# A helical minibinder against a core-binding domain

We began with an 81-residue, three-helix minibinder and its target, a core-binding (CB) domain-containing protein from Desulfurococcus mucosus.

Target: MPAYSRANDETEKFRIIQLELPKHLADWLESFSREIAMRPSQFIATILTYFYEAWKVGRESAFAATREPYKKKEQSLDEIVERFSREVKLGRNIFILRKFVSWIQQRGLGVGSIDEEAVNAFLNAYLEGRAVKKNTVDRYRGILRRFVEYLATKRDTD

Starting binder: SDELEEAFRGMSPDEDPLEKLAKLMEAMEPFRERQLEEMYAELGPEFRRRVIREAQEHFKSRMGDLYREVERRVEARRRAQ

The binder lay along the target's helices. Its first helix and the start of its second covered the target's Leu25, Trp28 and Phe32, and the rest of the second reached the target's Phe51 and Trp55. The third helix ran back from the target's Ser61, past Tyr50, to Ile36.

Every structure and outcome here was computed, and no affinity was measured. Each variant was built on the best design so far, called the reference, and compared with it. Mutations always refer to the binder.

## Leu66 to Phe, Arg77 to Lys

Leu66 rested on the target's Phe43, Thr46 and Ile47, while Arg77 hydrogen-bonded to the backbone of its Glu35. With these mutations in place, the target was predicted to be engaged worse than by the reference.

Phe66 added the target's Met38 and Tyr50, and Lys77 bonded to its Arg34 backbone instead. But the binder shifted, and its Pro17 and Lys20 lost hydrophobic contacts, perhaps outweighing the gains. We kept the starting design.

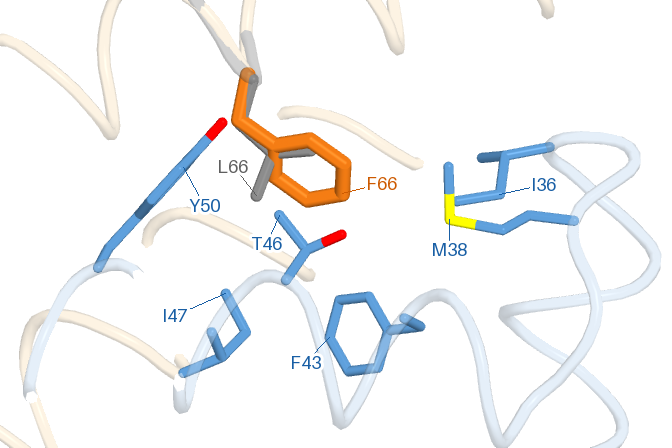
Leu66 to Phe near target Phe43, Ile47 and Tyr50, with the old side chain gray, the new one orange and the target's residues blue. These views use one predicted model apiece and draw its polar contacts as dashes; the text follows the consensus of the predictions, so the two can differ.

## Met11 to Ile, Phe59 to Tyr, Arg73 to Tyr

Met11 touched the target's Trp28, Phe59 its Tyr50 and Phe51, and Arg73 its Ile36, Met38 and Ala37 backbone. What these mutations did, basically, was sharply reduce predicted binding.

No reliable pose emerged, and we dropped them. A hydroxyl at 59 may suit that hydrophobic patch poorly, and a rigid ring at 73 may not reproduce arginine's backbone bond.

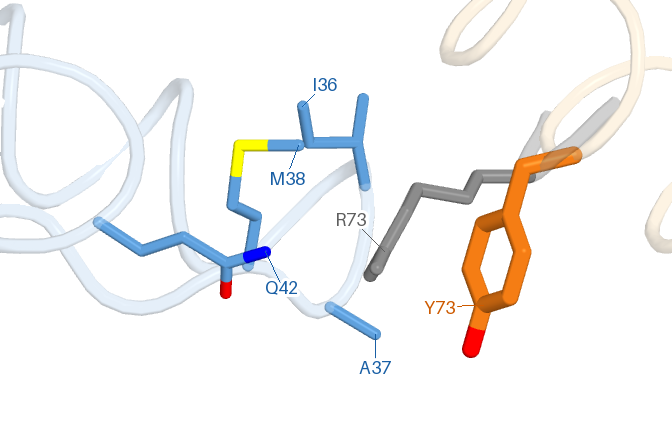
Arg73 to Tyr, overlaid on the reference pose, beside target Ile36, Ala37 and Met38.

## Met39 to Lys, Glu54 to Asp, Arg77 to Lys

Met39 lay against the target's Trp55, Glu54 hydrogen-bonded to its Ser61, and Arg77 held its Glu35 backbone. The effect on predicted engagement was a large drop from the reference.

The model could not place this variant with confidence. Plausibly, lysine brought charge to a hydrophobic contact and the shorter aspartate fell short of the serine. The reference stood.

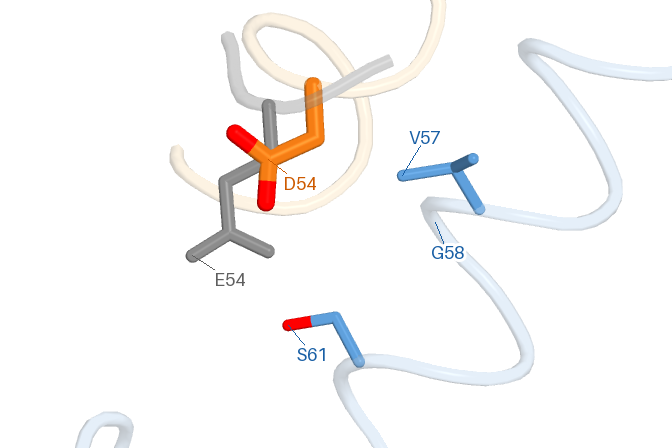
Glu54 to Asp, overlaid on the reference pose, near target Val57, Gly58 and Ser61.

## Met39 to Lys, Phe47 to Asp, Arg62 to Lys

Here the mutation at Met39, the partner of the target's Trp55, had different company. Phe47 had no consistent contact, while Arg62 leaned on the target's Tyr50 and formed a salt bridge with its Glu53. With all three in place, modelled engagement was far worse.

The pose was uncertain, and we discarded the set. Lysine keeps arginine's charge but lacks its flat guanidinium, which may matter beside a tyrosine, though position 39 was also a suspect.

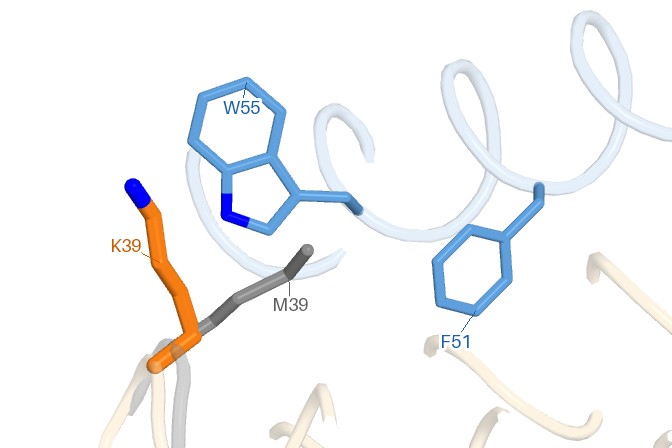
Met39 to Lys, overlaid on the reference pose, beside target Phe51 and Trp55.

## Tyr40 to Trp, Phe59 to Met

Tyr40 sat against the target's Trp55, Gly58 and Arg59, making backbone hydrogen bonds there. Phe59 met the target's Tyr50 and Phe51. What this pair did was cut predicted binding severely.

No dependable pose remained, so neither was kept. Tryptophan lacks tyrosine's hydroxyl and methionine lacks a ring, and either loss could have mattered.

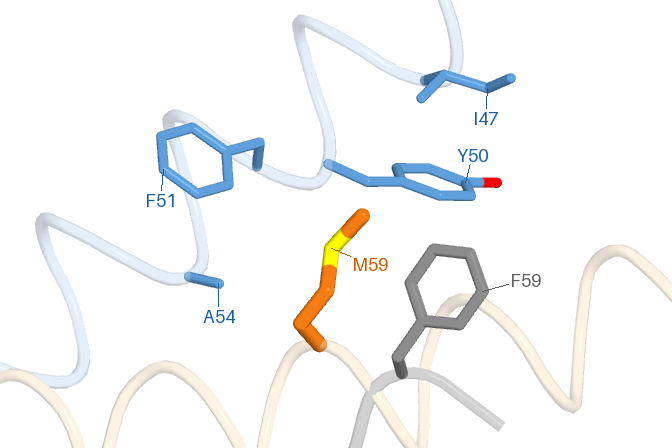
Phe59 to Met among target Ile47, Tyr50, Phe51 and Ala54.

## Phe8 to Tyr, Asp65 to Glu

Phe8 nestled against the target's Leu25 and Trp28, whereas Asp65 only grazed its Tyr50. Computed engagement fell far below that of the reference.

Tyr8 kept the tryptophan but lost the leucine, and Glu65 remained marginal. Despite small gains along the third helix, the binder's Pro17 and Lys20 lost packing. The hydroxyl may have unsettled this hydrophobic corner, and we left both mutations behind.

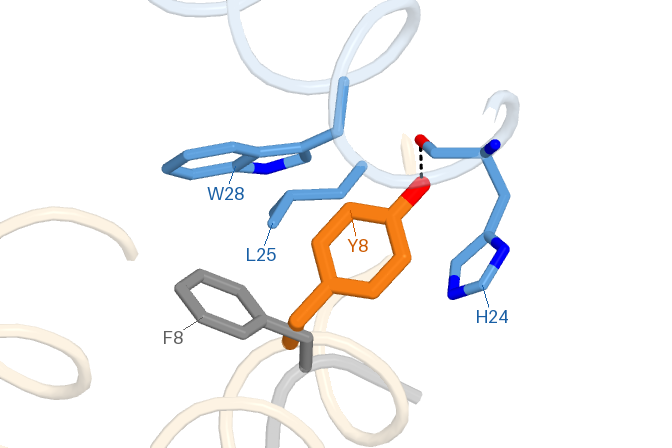
Phe8 to Tyr beside target His24, Leu25 and Trp28.

## Glu15 to Met, Arg73 to Val

Glu15, in a loop, brushed the target's Glu35, and Arg73 reached across to its Ile36, Ala37 and Met38. With these two in place, the target was predicted to be engaged far less well.

There was no trustworthy pose, and the reference stayed. Valine's short side chain cannot donate a hydrogen bond, making position 73 the likelier cause.

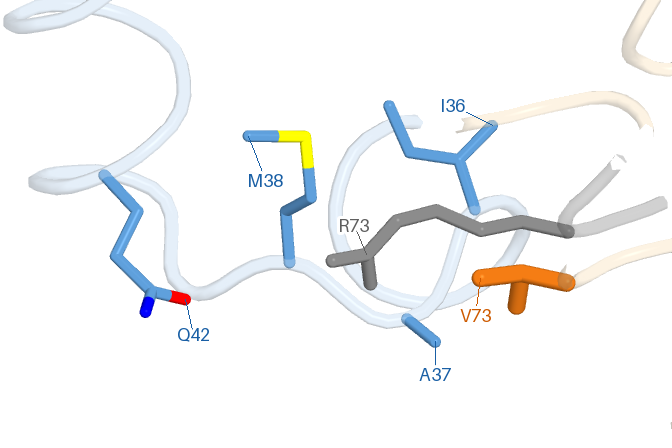
Arg73 to Val near target Ile36, Ala37 and Met38.

## Glu5 to Gly, Met39 to Ala

Glu5 touched the target's Pro22 and His24, and Met39 its Trp55. What shortening both did was greatly weaken predicted binding.

The model settled on no convincing arrangement. Glycine may have loosened the first helix, while alanine probably left the tryptophan uncovered. Neither went forward.

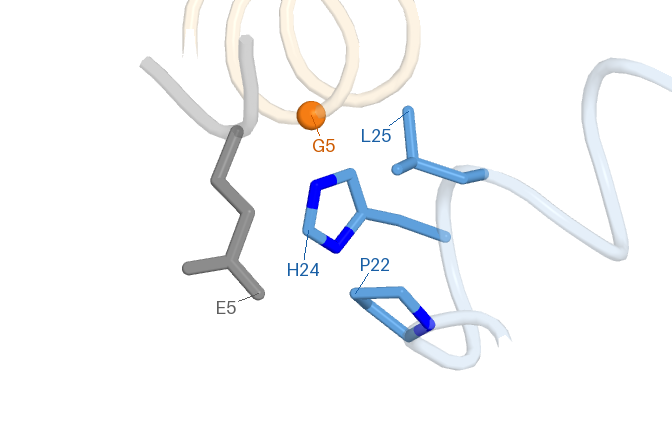
Glu5 to Gly, overlaid on the reference pose, near target Pro22, His24 and Leu25.

## Glu5 to Gln, Arg62 to Phe

Glu5 bordered the target's Pro22 and His24, while Arg62 paired with its Glu53 alongside Tyr50. The effect on modelled engagement was a steep decline.

Without a credible pose we could only infer why. Glutamine is a mild substitution, whereas phenylalanine cannot form the salt bridge. We retained the reference.

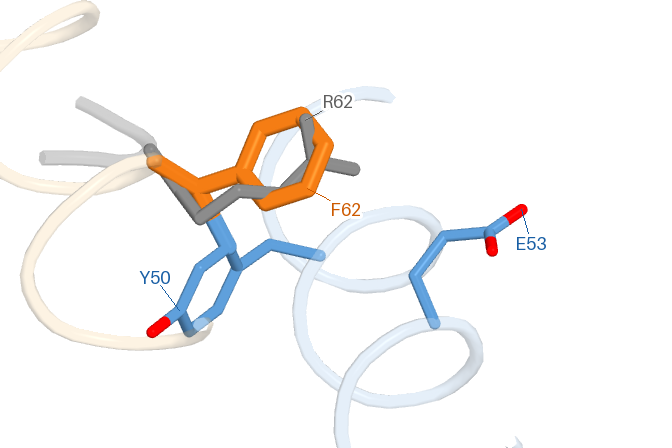
Arg62 to Phe beside target Tyr50 and Glu53.

## Tyr40 to Gly, Arg73 to Met

Both original residues hydrogen-bonded to the target's backbone, Tyr40 around Trp55 and Arg73 at Ala37. With both replaced, predicted engagement was much poorer.

The binder's placement was unresolved, and we set the pair aside. Glycine removes the ring entirely, and methionine mimics arginine's stalk without its polar tip, so both anchors were probably lost.

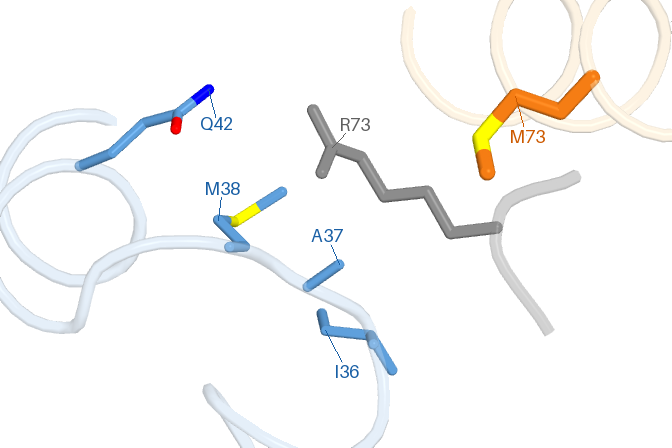
Arg73 to Met, overlaid on the reference pose, near target Ile36, Ala37 and Met38.

## Phe47 to Asp, Ala55 to Glu, Glu69 to Gln

Phe47 had no regular partner, Ala55 sat against the target's Ala54, and Glu69 skimmed its Met38. What this trio did was lower predicted binding drastically.

No pose could be trusted, and the reference held. Two facing alanines suggest a tight gap, where a long, charged glutamate would probably fit badly.

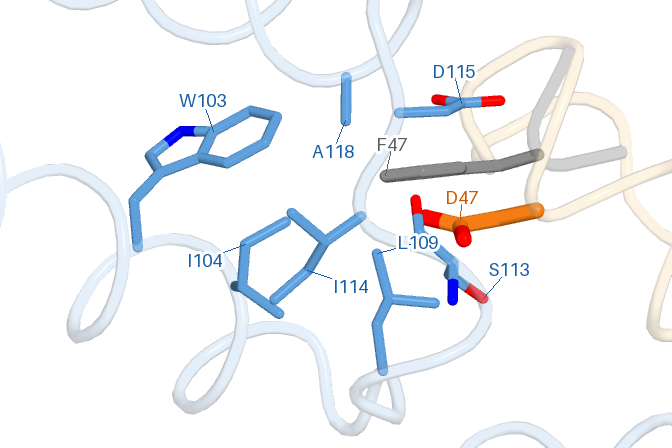
Phe47 to Asp, overlaid on the reference pose, near target Trp103, Leu109 and Asp115.

## Pro17 to Asn, Glu54 to Ile, Val70 to Phe

Pro17 contacted the target's Phe32, Glu35 and Ile36, Val70 shared that isoleucine, and Glu54 bonded to the target's Ser61. Computed engagement ended up far below the reference's.

The predicted arrangement was unreliable, and we kept none of these. Added polarity at 17, a lost hydrogen bond at 54 and crowding at 70 were all possible causes.

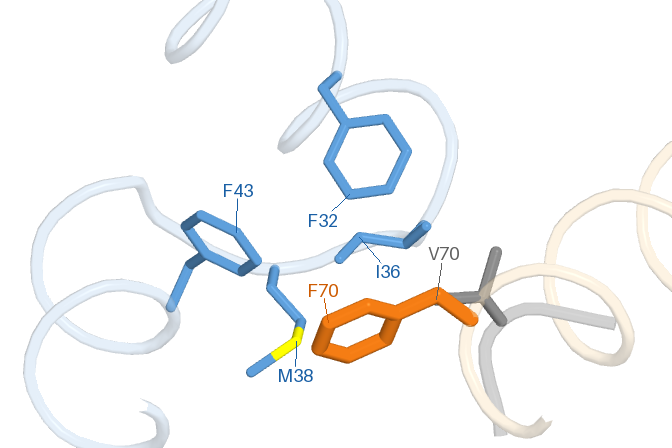
Val70 to Phe among target Phe32, Ile36, Met38 and Phe43.

## Phe8 to Ala, Met63 to Asn, Leu66 to Ile

Phe8 covered the target's Leu25 and Trp28, Met63 lightly touched its Tyr50, and Leu66 met its Phe43, Thr46 and Ile47. With these mutations in place, the target was expected to be engaged far worse.

The model found no firm pose. Removing a ring, adding polarity and moving a branch point may each have eroded the hydrophobic fit. The starting design remained the reference.

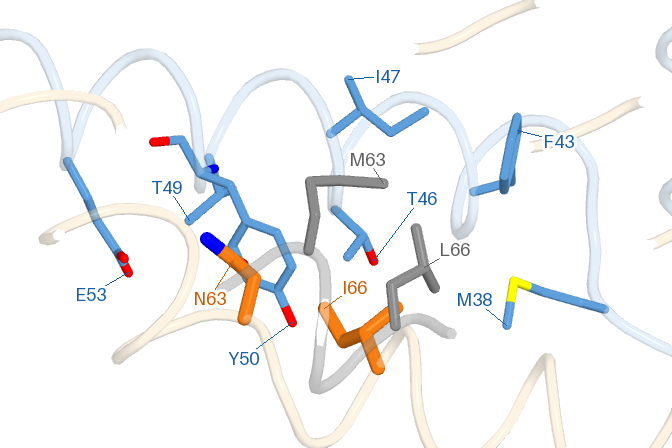
Leu66 to Ile and Met63 to Asn, overlaid on the reference pose, near target Phe43, Ile47 and Tyr50.

## Leu36 to Phe, Phe47 to Glu

Leu36 touched the target's Phe51, while Phe47 made no lasting contact. What this pair did, basically, was boost predicted binding, and the variant became the reference.

Phe36 spanned the target's Phe51, Ala54 and Trp55, and Glu47 just grazed its Ala65. The binder shifted, bringing its Leu43 onto the target's Ala62 and its Val51 onto Ser61, though its Tyr40 and Arg77 lost some packing. A ring filling out the aromatic patch seemed the likeliest reason, but neither mutation was tested alone.

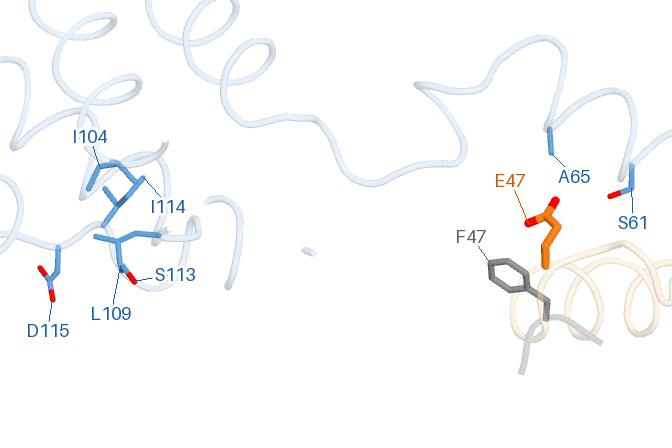
Phe47 to Glu near target Ser61, Ala65 and Leu109.

## Met39 to Ala, Glu47 to Tyr

In the new reference, Met39 lay on the target's Phe51 and Trp55, and Glu47 was at the fringe by its Ala65. The effect of mutating both was a large loss of predicted engagement.

The pose moved, and Tyr47 found the target's Trp103, Leu109, Ala118 and Ala121, but Ala39 held no steady contact. The new packing apparently could not make up for the missing methionine or the shift. We kept Met39 and Glu47.

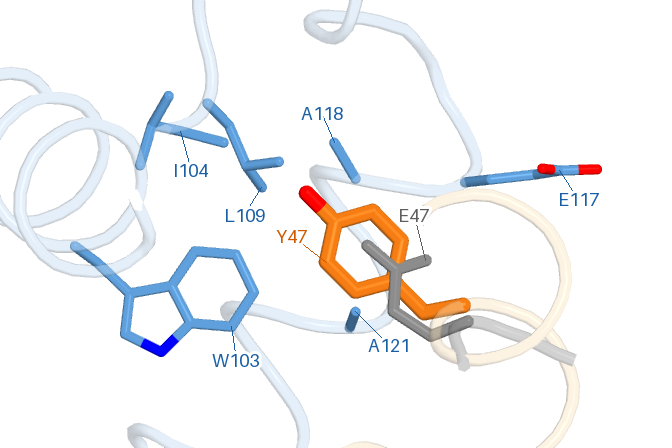
Glu47 to Tyr, with the reference overlaid on the new pose, near target Trp103, Leu109 and Ala118.

## Lys20 to Arg, Glu54 to Met, Phe59 to Trp

Lys20 lay across the target's Trp28 and Phe32 and formed a salt bridge with its Glu35. Glu54 bonded to the target's Ser61, and Phe59 met its Tyr50 and Phe51. With these mutations in place, modelled engagement was worse than the reference's.

Arg20 kept the salt bridge and bonded to the target's Ser31, but left Phe32. Met54 merely touched the serine, Trp59 gained no partners, and the binder's Leu66 lost the target's Thr46. These small losses may have added up, and the reference stayed.

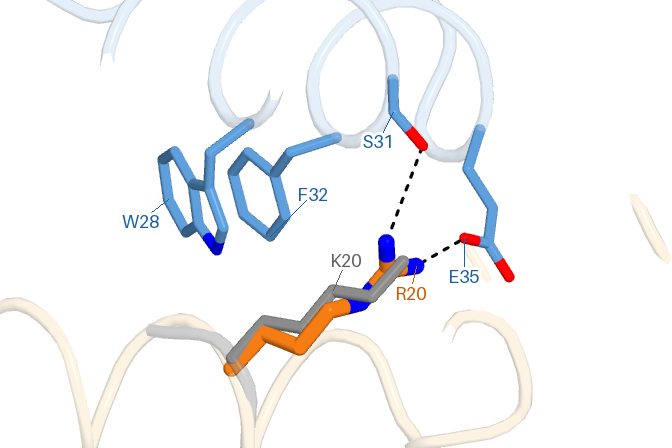
Lys20 to Arg beside target Trp28, Ser31, Phe32 and Glu35.

## Arg9 to Ala, Gly44 to Asp, His58 to Tyr

Arg9 and Gly44 had no persistent contacts, while His58 hydrogen-bonded to the target's Glu53 and rested on its Ala54 and Val57. What these mutations did was strengthen predicted binding, and we carried all three forward.

Tyr58 kept histidine's partners, and Ala9 and Asp44 stayed clear of the target. As the pose adjusted, the binder's Ala22 reached the target's Arg107, its Phe59 reached Ile47, and its Tyr40 regained packing on Trp55. The larger ring may have seated better, but the contacts did not show which mutation was responsible.

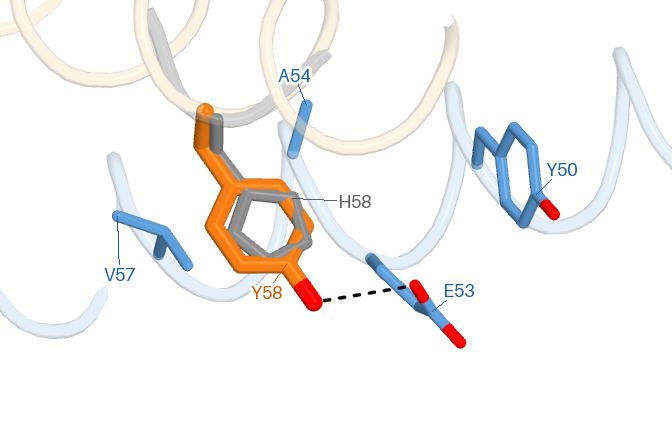
His58 to Tyr, with the previous binder overlaid on the new pose, beside target Glu53, Ala54 and Val57.

## What the predictions favored

That last variant was the best overall, with a confidently modelled interface and better predicted binding than the start. It carried Ala9, Phe36, Asp44, Glu47 and Tyr58.

Final binder: SDELEEAFAGMSPDEDPLEKLAKLMEAMEPFRERQFEEMYAELDPEERRRVIREAQEYFKSRMGDLYREVERRVEARRRAQ

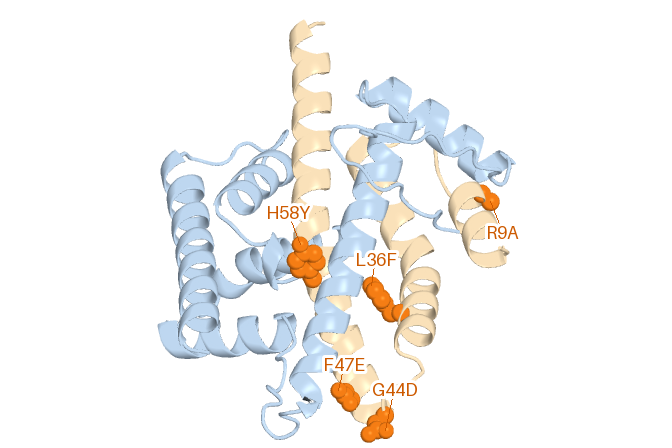
The final complex, with the target pale blue, the binder pale orange and side chains that differ from the start as orange spheres.

Because mutations came in groups, lessons about single positions remained inferences. The predictions favored continuous hydrophobic cover: the binder's Phe8, Pro17, Leu21 and Leu24 over the target's Leu25, Trp28, Phe32 and Phe43, and Leu66 against its Phe43 and Ile47. The target's Tyr50, Phe51 and Trp55 suited rings at binder positions 36 and 59 and a long nonpolar side chain at 39, with a small residue at 55.

Around that core, the favored design kept polar anchors. Its Lys20 and Arg62 formed salt bridges with the target's Glu35 and Glu53, its Glu54 and Tyr58 bonded to Ser61 and Glu53, and its Tyr40, Arg73 and Arg77 held the target's backbone. The binder's Lys60, Tyr67 and Arg68 also reached the target's stretch from Arg107 to Glu117, although those positions were never varied.

The predictions argued against shrinking or charging position 39, adding hydroxyls at 8 or 59, and giving up the polar anchors. Even conservative swaps appeared in weaker-ranked variants, and extra contacts were not enough when established packing was lost elsewhere.